Biochemist: The target is the type III secretion chaperone SycN from Verrucomicrobiaceae: MTSLFDETLAEFGRSIGMEGLALRENNALMLDMQRLGTLAVELIGERSEDVSISLIRQIETPDESACARLLELCHYRAPAPFPARVGWTRSGQLLFAVRMDGYLFTLPNMHQALDWLTSLHDQSSTFVRSA

The starting nanobody is: QVQLVESGGGLVQAGGSLRLSCAASGFTIRYSDVHWYRQAPGKEREWVAAIYGGGGRTHYADSVKGRFTISRDNAKNTVYLQMNSLKPEDTAVYYCNVRLPTISPERNNYWGQGTQVTVSA

Here is the predicted structure of the unmutated complex.
């Protein structure tokens, strides 16, 4: 059965002007959202039952104090719609990601997650510089 | 279908103000970078201002900085350009432009038809 996940992803695609948005064979996709960043969506977990949503932006290499502030943005006690984590790609791009159970992957939750990730990147821009 | 429609242009005396609108349909502007360009007769199209998706950071050409303000209303799916202290040099057709997300680098540029702004001395 094509899951509600596939329907949600297609609905999200339409909301941003794209028809036929779907995961590739590796259960992942990446979208160039221009200045917003690169959006990645993938199925994760032992049974591919969870969804990871990531937003990636190019930055200049942060110093130690900036790195500490980045970790503080994702502190687990911060009020947040989803638990978020920070990381770097192999090429040094800044990444924020959220994880949700697959049954929670709905169009409203996708938009909320993207808004949250955007907010984290925007907050970080006060102490890290775009490249 | 993706569409942009500009409005709000007209004739105004120097020192006056106009507010342009760019109404979008077929997609949400919430996550899109929206630009204003203008083209005077006999000149190349020039960039004027931008508002980026998400947090809405704004950027302006030096020639309009301090006089023009770009803003976005996500509920109305519309971007505005407030133009104050208008000069005859601002006379042009004003266009809005958006580049939609892609899986790969493709041309995904959309333009409105434009709205005429005429500033008399």
């Amino acid at each position: 059965m094509t899951s509600l996940f596939d329907e949600t992803l297609a609905e999200f695609g339409r909301s941003i002007g794209m028809e036929g948005l779907a995961l590739r064979e590796n259960n992942a996709l990446m979208l160039d959202m221009q200045r917003l960043g690169t959006l990645a969506v993938e199925l994760i977990g032992e049974r591919s039952e969870d969804v990871s949503i990531s937003l990636i932006r190019q930055i200049e290499t942060p110093d130690e104090s900036a790195c500490a502030r980045l970790l503080e943005l994702c502190h687990y006690r911060a009020p947040a719609p989803f638990p978020a984590r920070v990381g770097w790609t192999r090429s040094g791009q800044l990444l924020f990601a959220v994880r949700m159970d697959g049954y929670l992957f709905t169009l409203p939750n996708m938009h909320q997650a993207l808004d949250w990730l955007t907010s984290l990147h925007d907050q970080s821009s006060t102490f890290v510089r775009s490249a | 279908q993706v569409q942009l429609v500009e409005s709000g242009g007209g004739l105004v005396q120097a020192g006056g103000s106009l507010r342009l609108s760019c109404a979008a349909s077929g997609f949400t502007i919430r996550y899109s970078d929206v630009h204003w360009y203008r083209q005077a007769p006999g000149k190349e199209r020039e960039w004027v201002a931008a508002i980026y998706g998400g947090g809405g950071r704004t950027h302006y050409a030096d020639s309009v900085k301090g006089r023009f303000t770009i803003s976005r209303d996500n509920a109305k799916n519309t971007v505005y350009l407030q133009m104050n202290s208008l000069k005859p040099e601002d006379t042009a057709v004003y266009y809005c432009n958006v580049r939609l997300p892609t899986i790969s680098p493709e041309r995904n540029n959309y333009w409105g038809q434009g709205t005429q702004v005429t500033v008399s001395a």

How does it sit?

Structural biologist: Numbering each chain sequentially, CDR1 places Y31 among target M33, L36, H111 and L114, and pairs R30 with target D115. In CDR2, Y52 meets target R35, while CDR3 lies along target I16, M18 and D32 to Q34. All structures and changes in binding here are predicted, not measured.

Biochemist: The first trial changes D to E at position 33, beside target R35, and P to K at 101, against target I16 and M33. Does predicted binding improve or worsen?

Structural biologist: It worsens greatly, with no reliable placement of the binder. Lysine's charge may suit that hydrophobic patch poorly, but either substitution could be responsible.

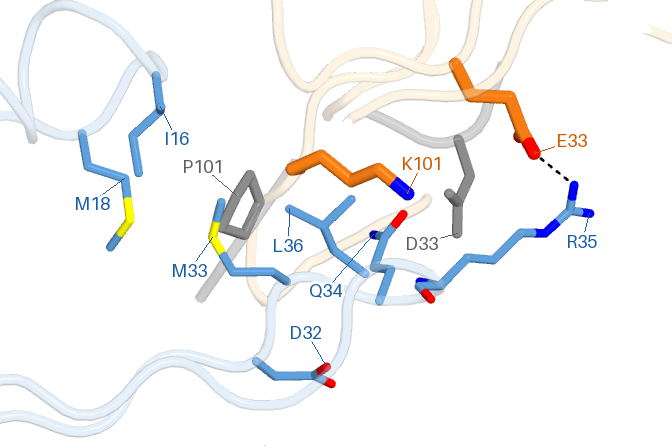
D to E at 33 and P to K at 101 near target I16, M33 and R35, with old side chains gray, new ones orange and target residues blue. The close-ups each come from a single predicted structure, whose polar contacts are dashed; the text follows the consensus of the predictions, so the two can differ.

Biochemist: Y52 hydrogen-bonds to target R35, and I103 rests on target M18. Are Y to E at 52 and I to R at 103 likely to harm binding?

Structural biologist: No, likely beneficial, and this becomes the best design so far. E52 forms a salt bridge with R35, plausibly outweighing the lost M18 contact, though neither substitution is tested alone.

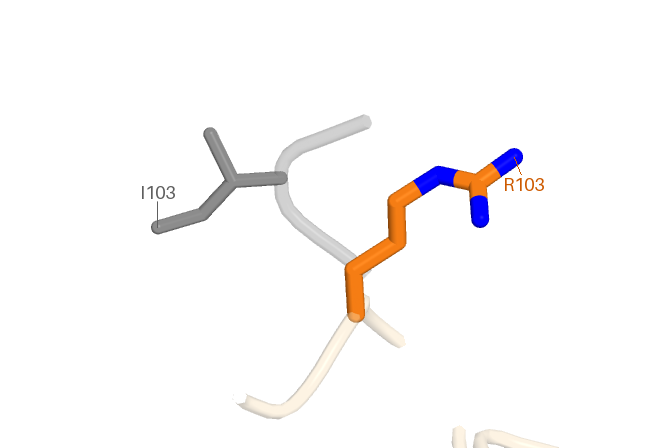
I to R at 103, with the old binder overlaid on the new pose.

Biochemist: G26 grazes target R14, Y31 fills its pocket, and P101 touches target I16, M33 and Q34. Suppose we introduce G to Y at 26, Y to H at 31 and P to T at 101. What happens?

Structural biologist: Binding probably weakens. H31 hydrogen-bonds to target H111 and D115 but misses F12, I16, M33 and L36, while T101 retains only M33. Reduced hydrophobic contact may explain it.

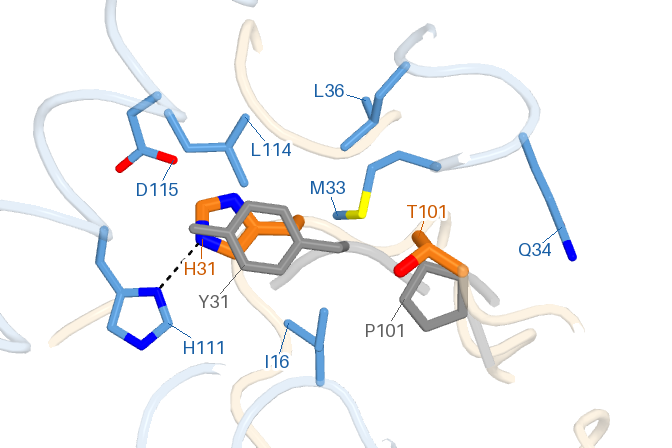
Y to H at 31 and P to T at 101 near target I16, M33 and H111.

Biochemist: T28 lies against target S15, their backbones hydrogen-bonded. Hypothetically, would T to Y at 28 make binding worse or better?

Structural biologist: Worse, by prediction. The backbone bond survives, but the ring lies against target H111 instead of S15, perhaps displacing binder R30, which loses its H111 contact.

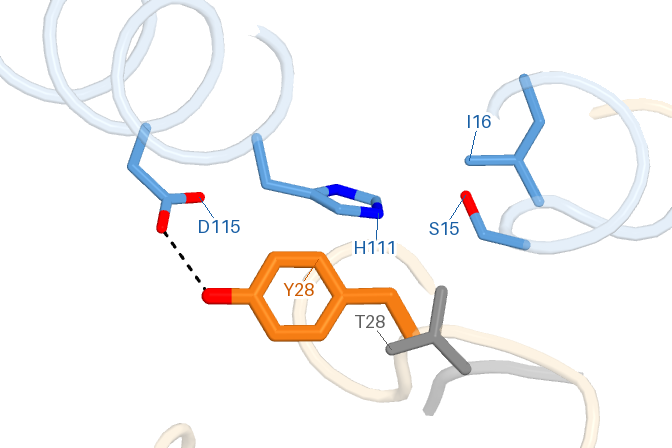
T to Y at 28 near target S15 and H111.

Biochemist: R103 only brushes target Q34, and R107 has no lasting contact. Is it correct that R to I at 103 with R to E at 107 outperforms the best design so far?

Structural biologist: Correct, in the prediction, so both carry forward. I103 nestles against target M18, L21 and L29, and Y31 regains hydrogen bonds. That packing may help, as might the charge change, although E107 makes no lasting contact either.

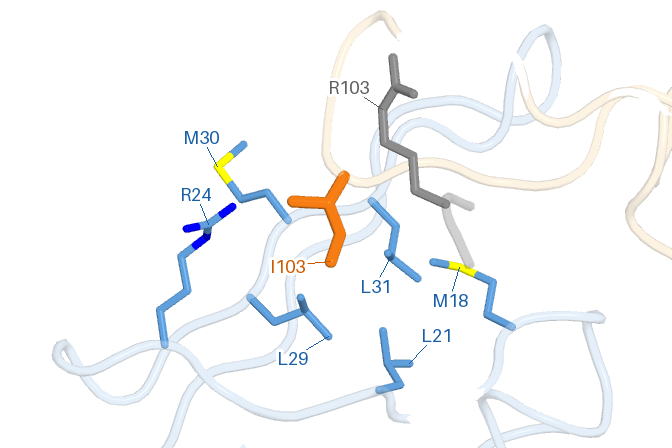
R to I at 103 near target M18, L21 and L29, with the old binder overlaid on the new pose.

Biochemist: Y31 occupies its pocket, G55's backbone bonds to target D122, and P101 touches target I16 and M33. Claim: Y to W at 31, G to F at 55 and P to A at 101 improve binding. Agree?

Structural biologist: Disagree; predicted binding is worse. W31 loses M33 and the hydrogen bonds to target H111, F55 touches D122 without the bond, and A101 loses I16. Any of these could matter.

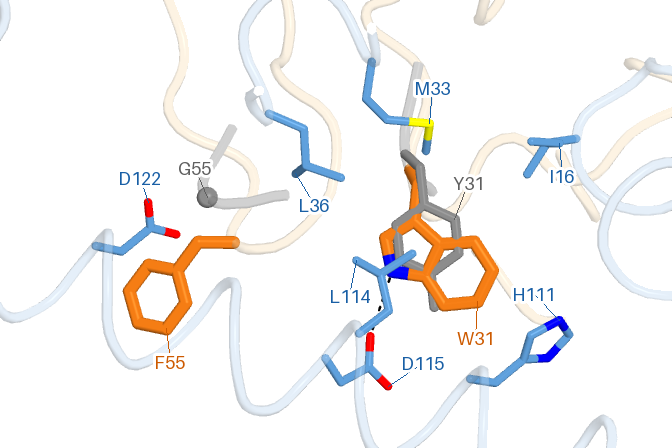
Y to W at 31 and G to F at 55 near target H111, D115 and D122.

Biochemist: Does Y to W at 31 alone, replacing the tyrosine bonded to target H111 and D115, improve or worsen predicted binding?

Structural biologist: Neither; it looks neutral, and tyrosine stays. W31 still touches target L36, H111 and L114 and bonds to D115, apparently enough. The previous loss therefore probably involves position 55 or 101.

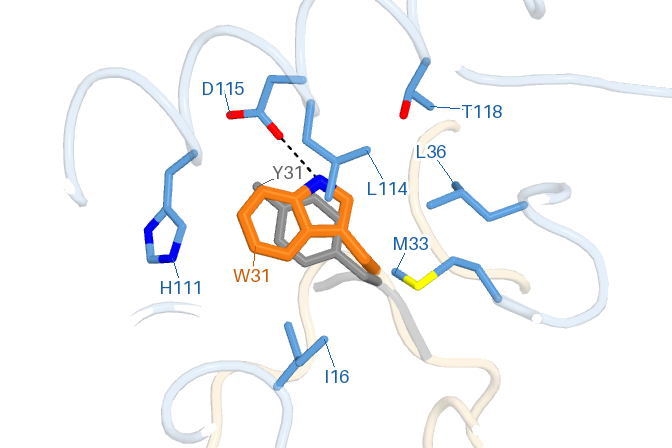
Y to W at 31 near target L36, H111, L114 and D115.

Biochemist: R57 and H59 skim target S125 and R35 respectively, and L100 rests on target G17. Are R to H at 57, H to R at 59 and L to Y at 100 likely harmful?

Structural biologist: Yes, likely very harmful. No dependable pose emerges, so there are no contacts to explain why.

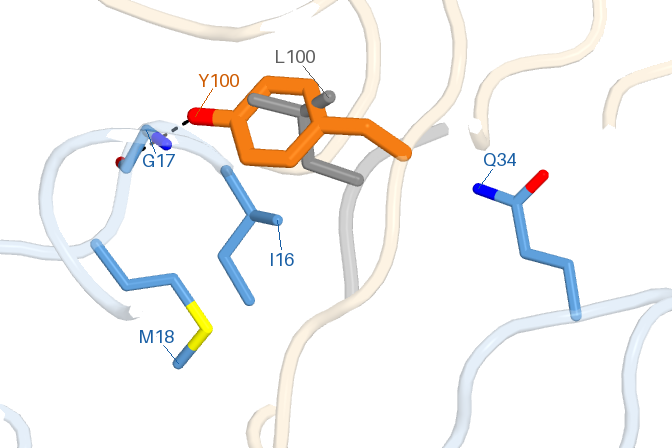
L to Y at 100 near target I16, G17 and Q34.

Biochemist: D33 bonds to target R35's backbone, and I103 touches target M18, L21 and L29. Suppose we introduce D to L at 33 and I to L at 103?

Structural biologist: Binding would probably weaken. L33 cannot make that side-chain hydrogen bond, L103 keeps only M18, and binder T102 loses its backbone bond to target D32. Both polarity and shape may matter.

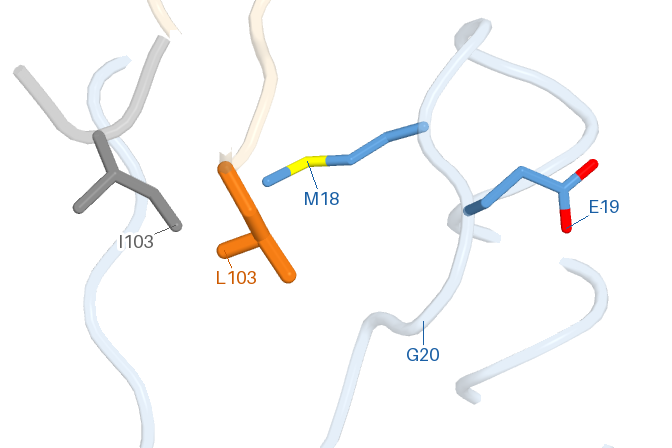
I to L at 103 near target M18, with the old binder overlaid on the new pose.

Biochemist: E52 pairs with target R35, and T102 with target D32's backbone. Would E to G at 52 and T to V at 102 make binding worse or better?

Structural biologist: Far worse, as modelled. The salt bridge and backbone bond both vanish, and neighbouring CDR3 contacts loosen. A new bond from binder H59 to R35 apparently cannot compensate.

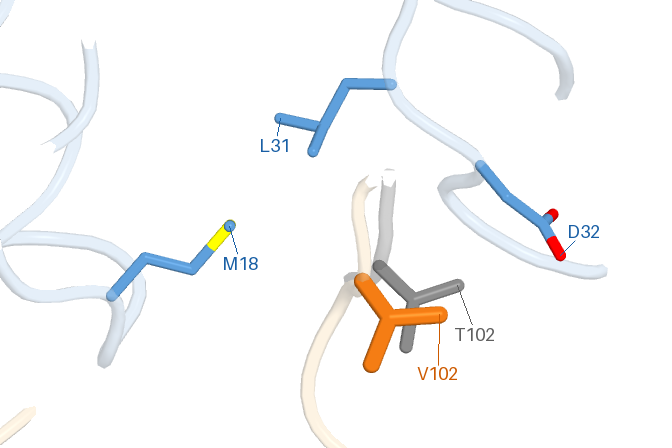
T to V at 102 near target M18, L31 and D32.

Biochemist: G54 lightly touches target L36 and T118, and L100 meets target G17. Is it correct that G to N at 54 with L to Y at 100 outperforms the best design so far?

Structural biologist: Incorrect; it is predicted to underperform badly, with no trustworthy pose. Both substitutions add bulk, so crowding is possible, but no contacts confirm it.

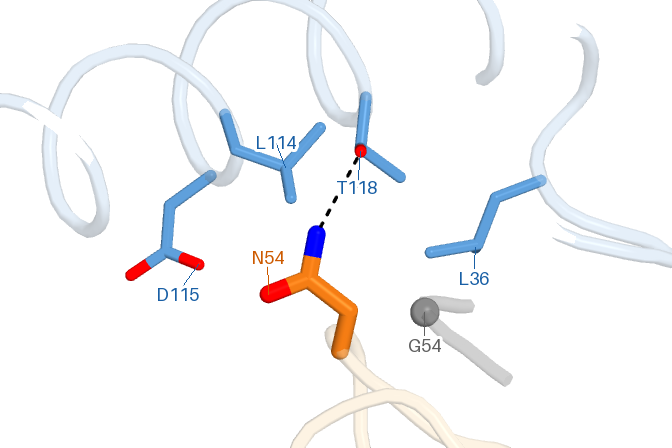
G to N at 54 near target L36, D115 and T118.

Biochemist: Again E52 pairs with target R35 and L100 meets target G17. Claim: E to W at 52 with L to S at 100 binds better. Agree?

Structural biologist: Disagree; it is expected to bind far worse. W52 touches R35 without a salt bridge, S100 leaves G17, and the pose shifts, costing Y31 its contact with target D115. As with glycine at 52, the missing charge may contribute.

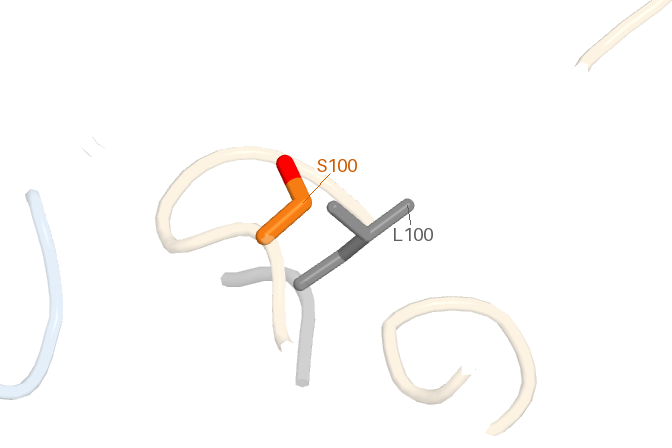
L to S at 100, with the old binder overlaid on the new pose.

Biochemist: P105, in CDR3, has no persistent target contact. Does P to S at 105 improve or worsen predicted binding?

Structural biologist: It improves it, giving a new best design so far. Serine has no persistent contact either, so the interface offers no explanation; removing proline might let the loop relax.

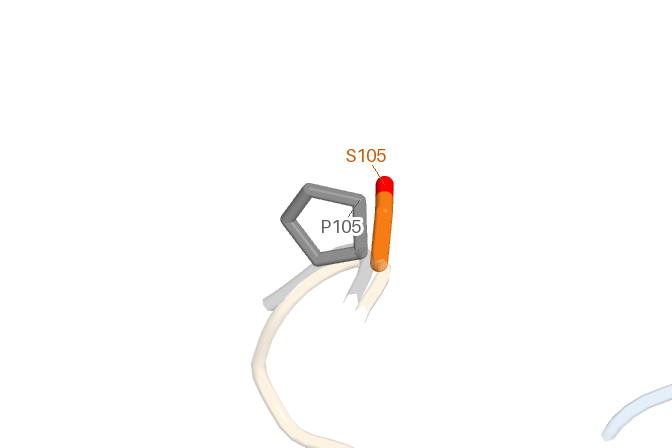
P to S at 105.

Biochemist: G26 grazes target R14, R99 grazes target Q34, and I103 touches target M18, L21, L29 and L31. Are G to Q at 26, R to E at 99 and I to R at 103 likely harmful?

Structural biologist: No, likely beneficial, and all are kept. Q26 remains peripheral, E99 settles against Q34, and R103 trades hydrophobic packing for a hydrogen bond to target G20's backbone. Binder F27, Y31 and P101 gain contacts around target I16 to M18, suggesting a closer fit, though no single substitution can be credited.

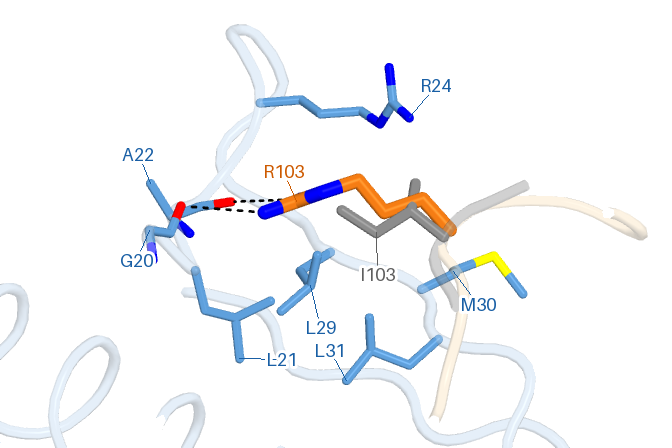
I to R at 103 near target G20, L21 and R24.

Biochemist: Y31 sits in its pocket, and T102 bonds to target D32's backbone. Suppose we introduce Y to R at 31 and T to R at 102?

Structural biologist: Binding would probably weaken sharply, despite new salt bridges to target D115 and D32. R31 loses target I16 and M33, while R103 loses its G20 bond and nears the like-charged target R24. Those costs seem to outweigh the gains.

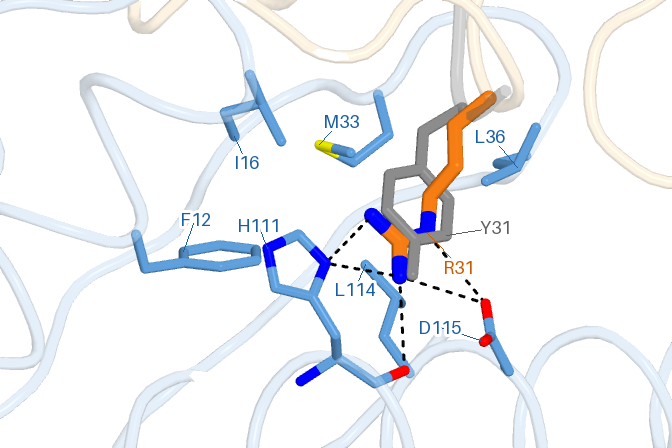
Y to R at 31 near target I16, M33 and D115.

Biochemist: G54 skims target L36, T118 and D122, G55 bonds to D122, and S105 has no stable contact. Would G to R at both 54 and 55, with S to F at 105, be worse or better?

Structural biologist: Far worse, by prediction. The arginines pair with target D115 and D122, and F105 reaches target D32. But R55 approaches the positive target R35, and Y31 loses packing against target M33 and D115, so repulsion and crowding are plausible.

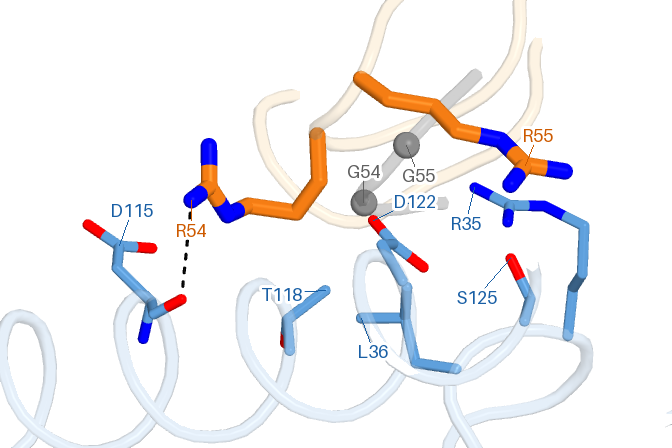
G to R at 54 and 55 near target R35, D115 and D122.

Biochemist: G53 brushes target L36, and L100 brushes target I16, G17 and Q34. Is it correct that G to A at 53 with L to Y at 100 outperforms the best design so far?

Structural biologist: Incorrect; it is predicted to underperform. Y100 gains hydrogen bonds to G17 and Q34, but Y31 loses its bonds to target D115 and H111's backbone. Added bulk at either position may unseat it.

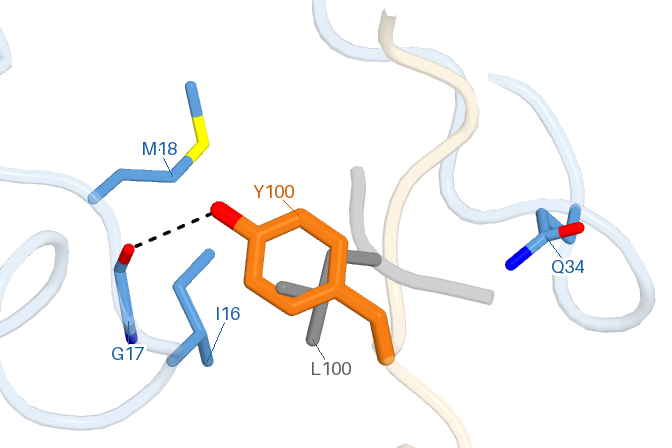
L to Y at 100 near target I16, G17 and Q34.

Biochemist: Which design comes out best overall?

Structural biologist: The one carrying Q26, E52, E99, R103, S105 and E107, with a confidently modelled interface and far better predicted binding than the start: QVQLVESGGGLVQAGGSLRLSCAASQFTIRYSDVHWYRQAPGKEREWVAAIEGGGGRTHYADSVKGRFTISRDNAKNTVYLQMNSLKPEDTAVYYCNVELPTRSSEENNYWGQGTQVTVSA

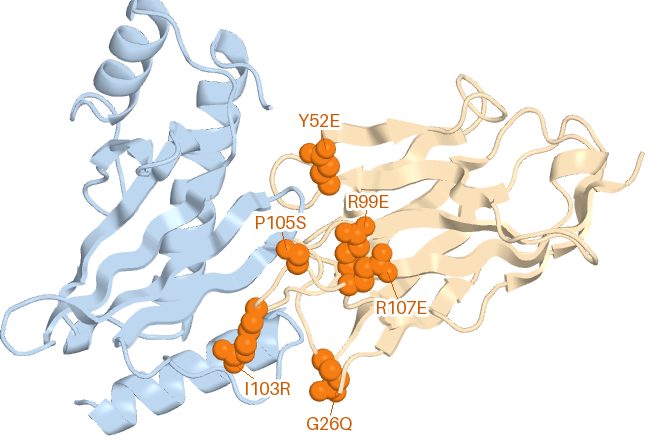
The final complex, target pale blue and binder pale orange, with side chains that differ from the start as orange spheres.

Biochemist: So what does this target want from a binder?

Structural biologist: The predictions favor an aromatic at 31, tyrosine or tryptophan, filling the pocket by target L36, H111 and L114 and bonding to D115, which also pairs with R30. They favor acidic residues at 33 and 52 beside target R35, proline at 101 against target I16 and M33, and threonines at 28 and 102, whose backbones bond to target S15 and D32. Position 103 accommodates isoleucine or arginine, depending on its companions, and serine is preferred to proline at 105.

They disfavor tyrosine at 28 and, less certainly because other substitutions came along, replacing L100 or the glycines at 53 to 55. Above all, they discourage adding salt bridges or hydrogen bonds at the expense of the fit around Y31.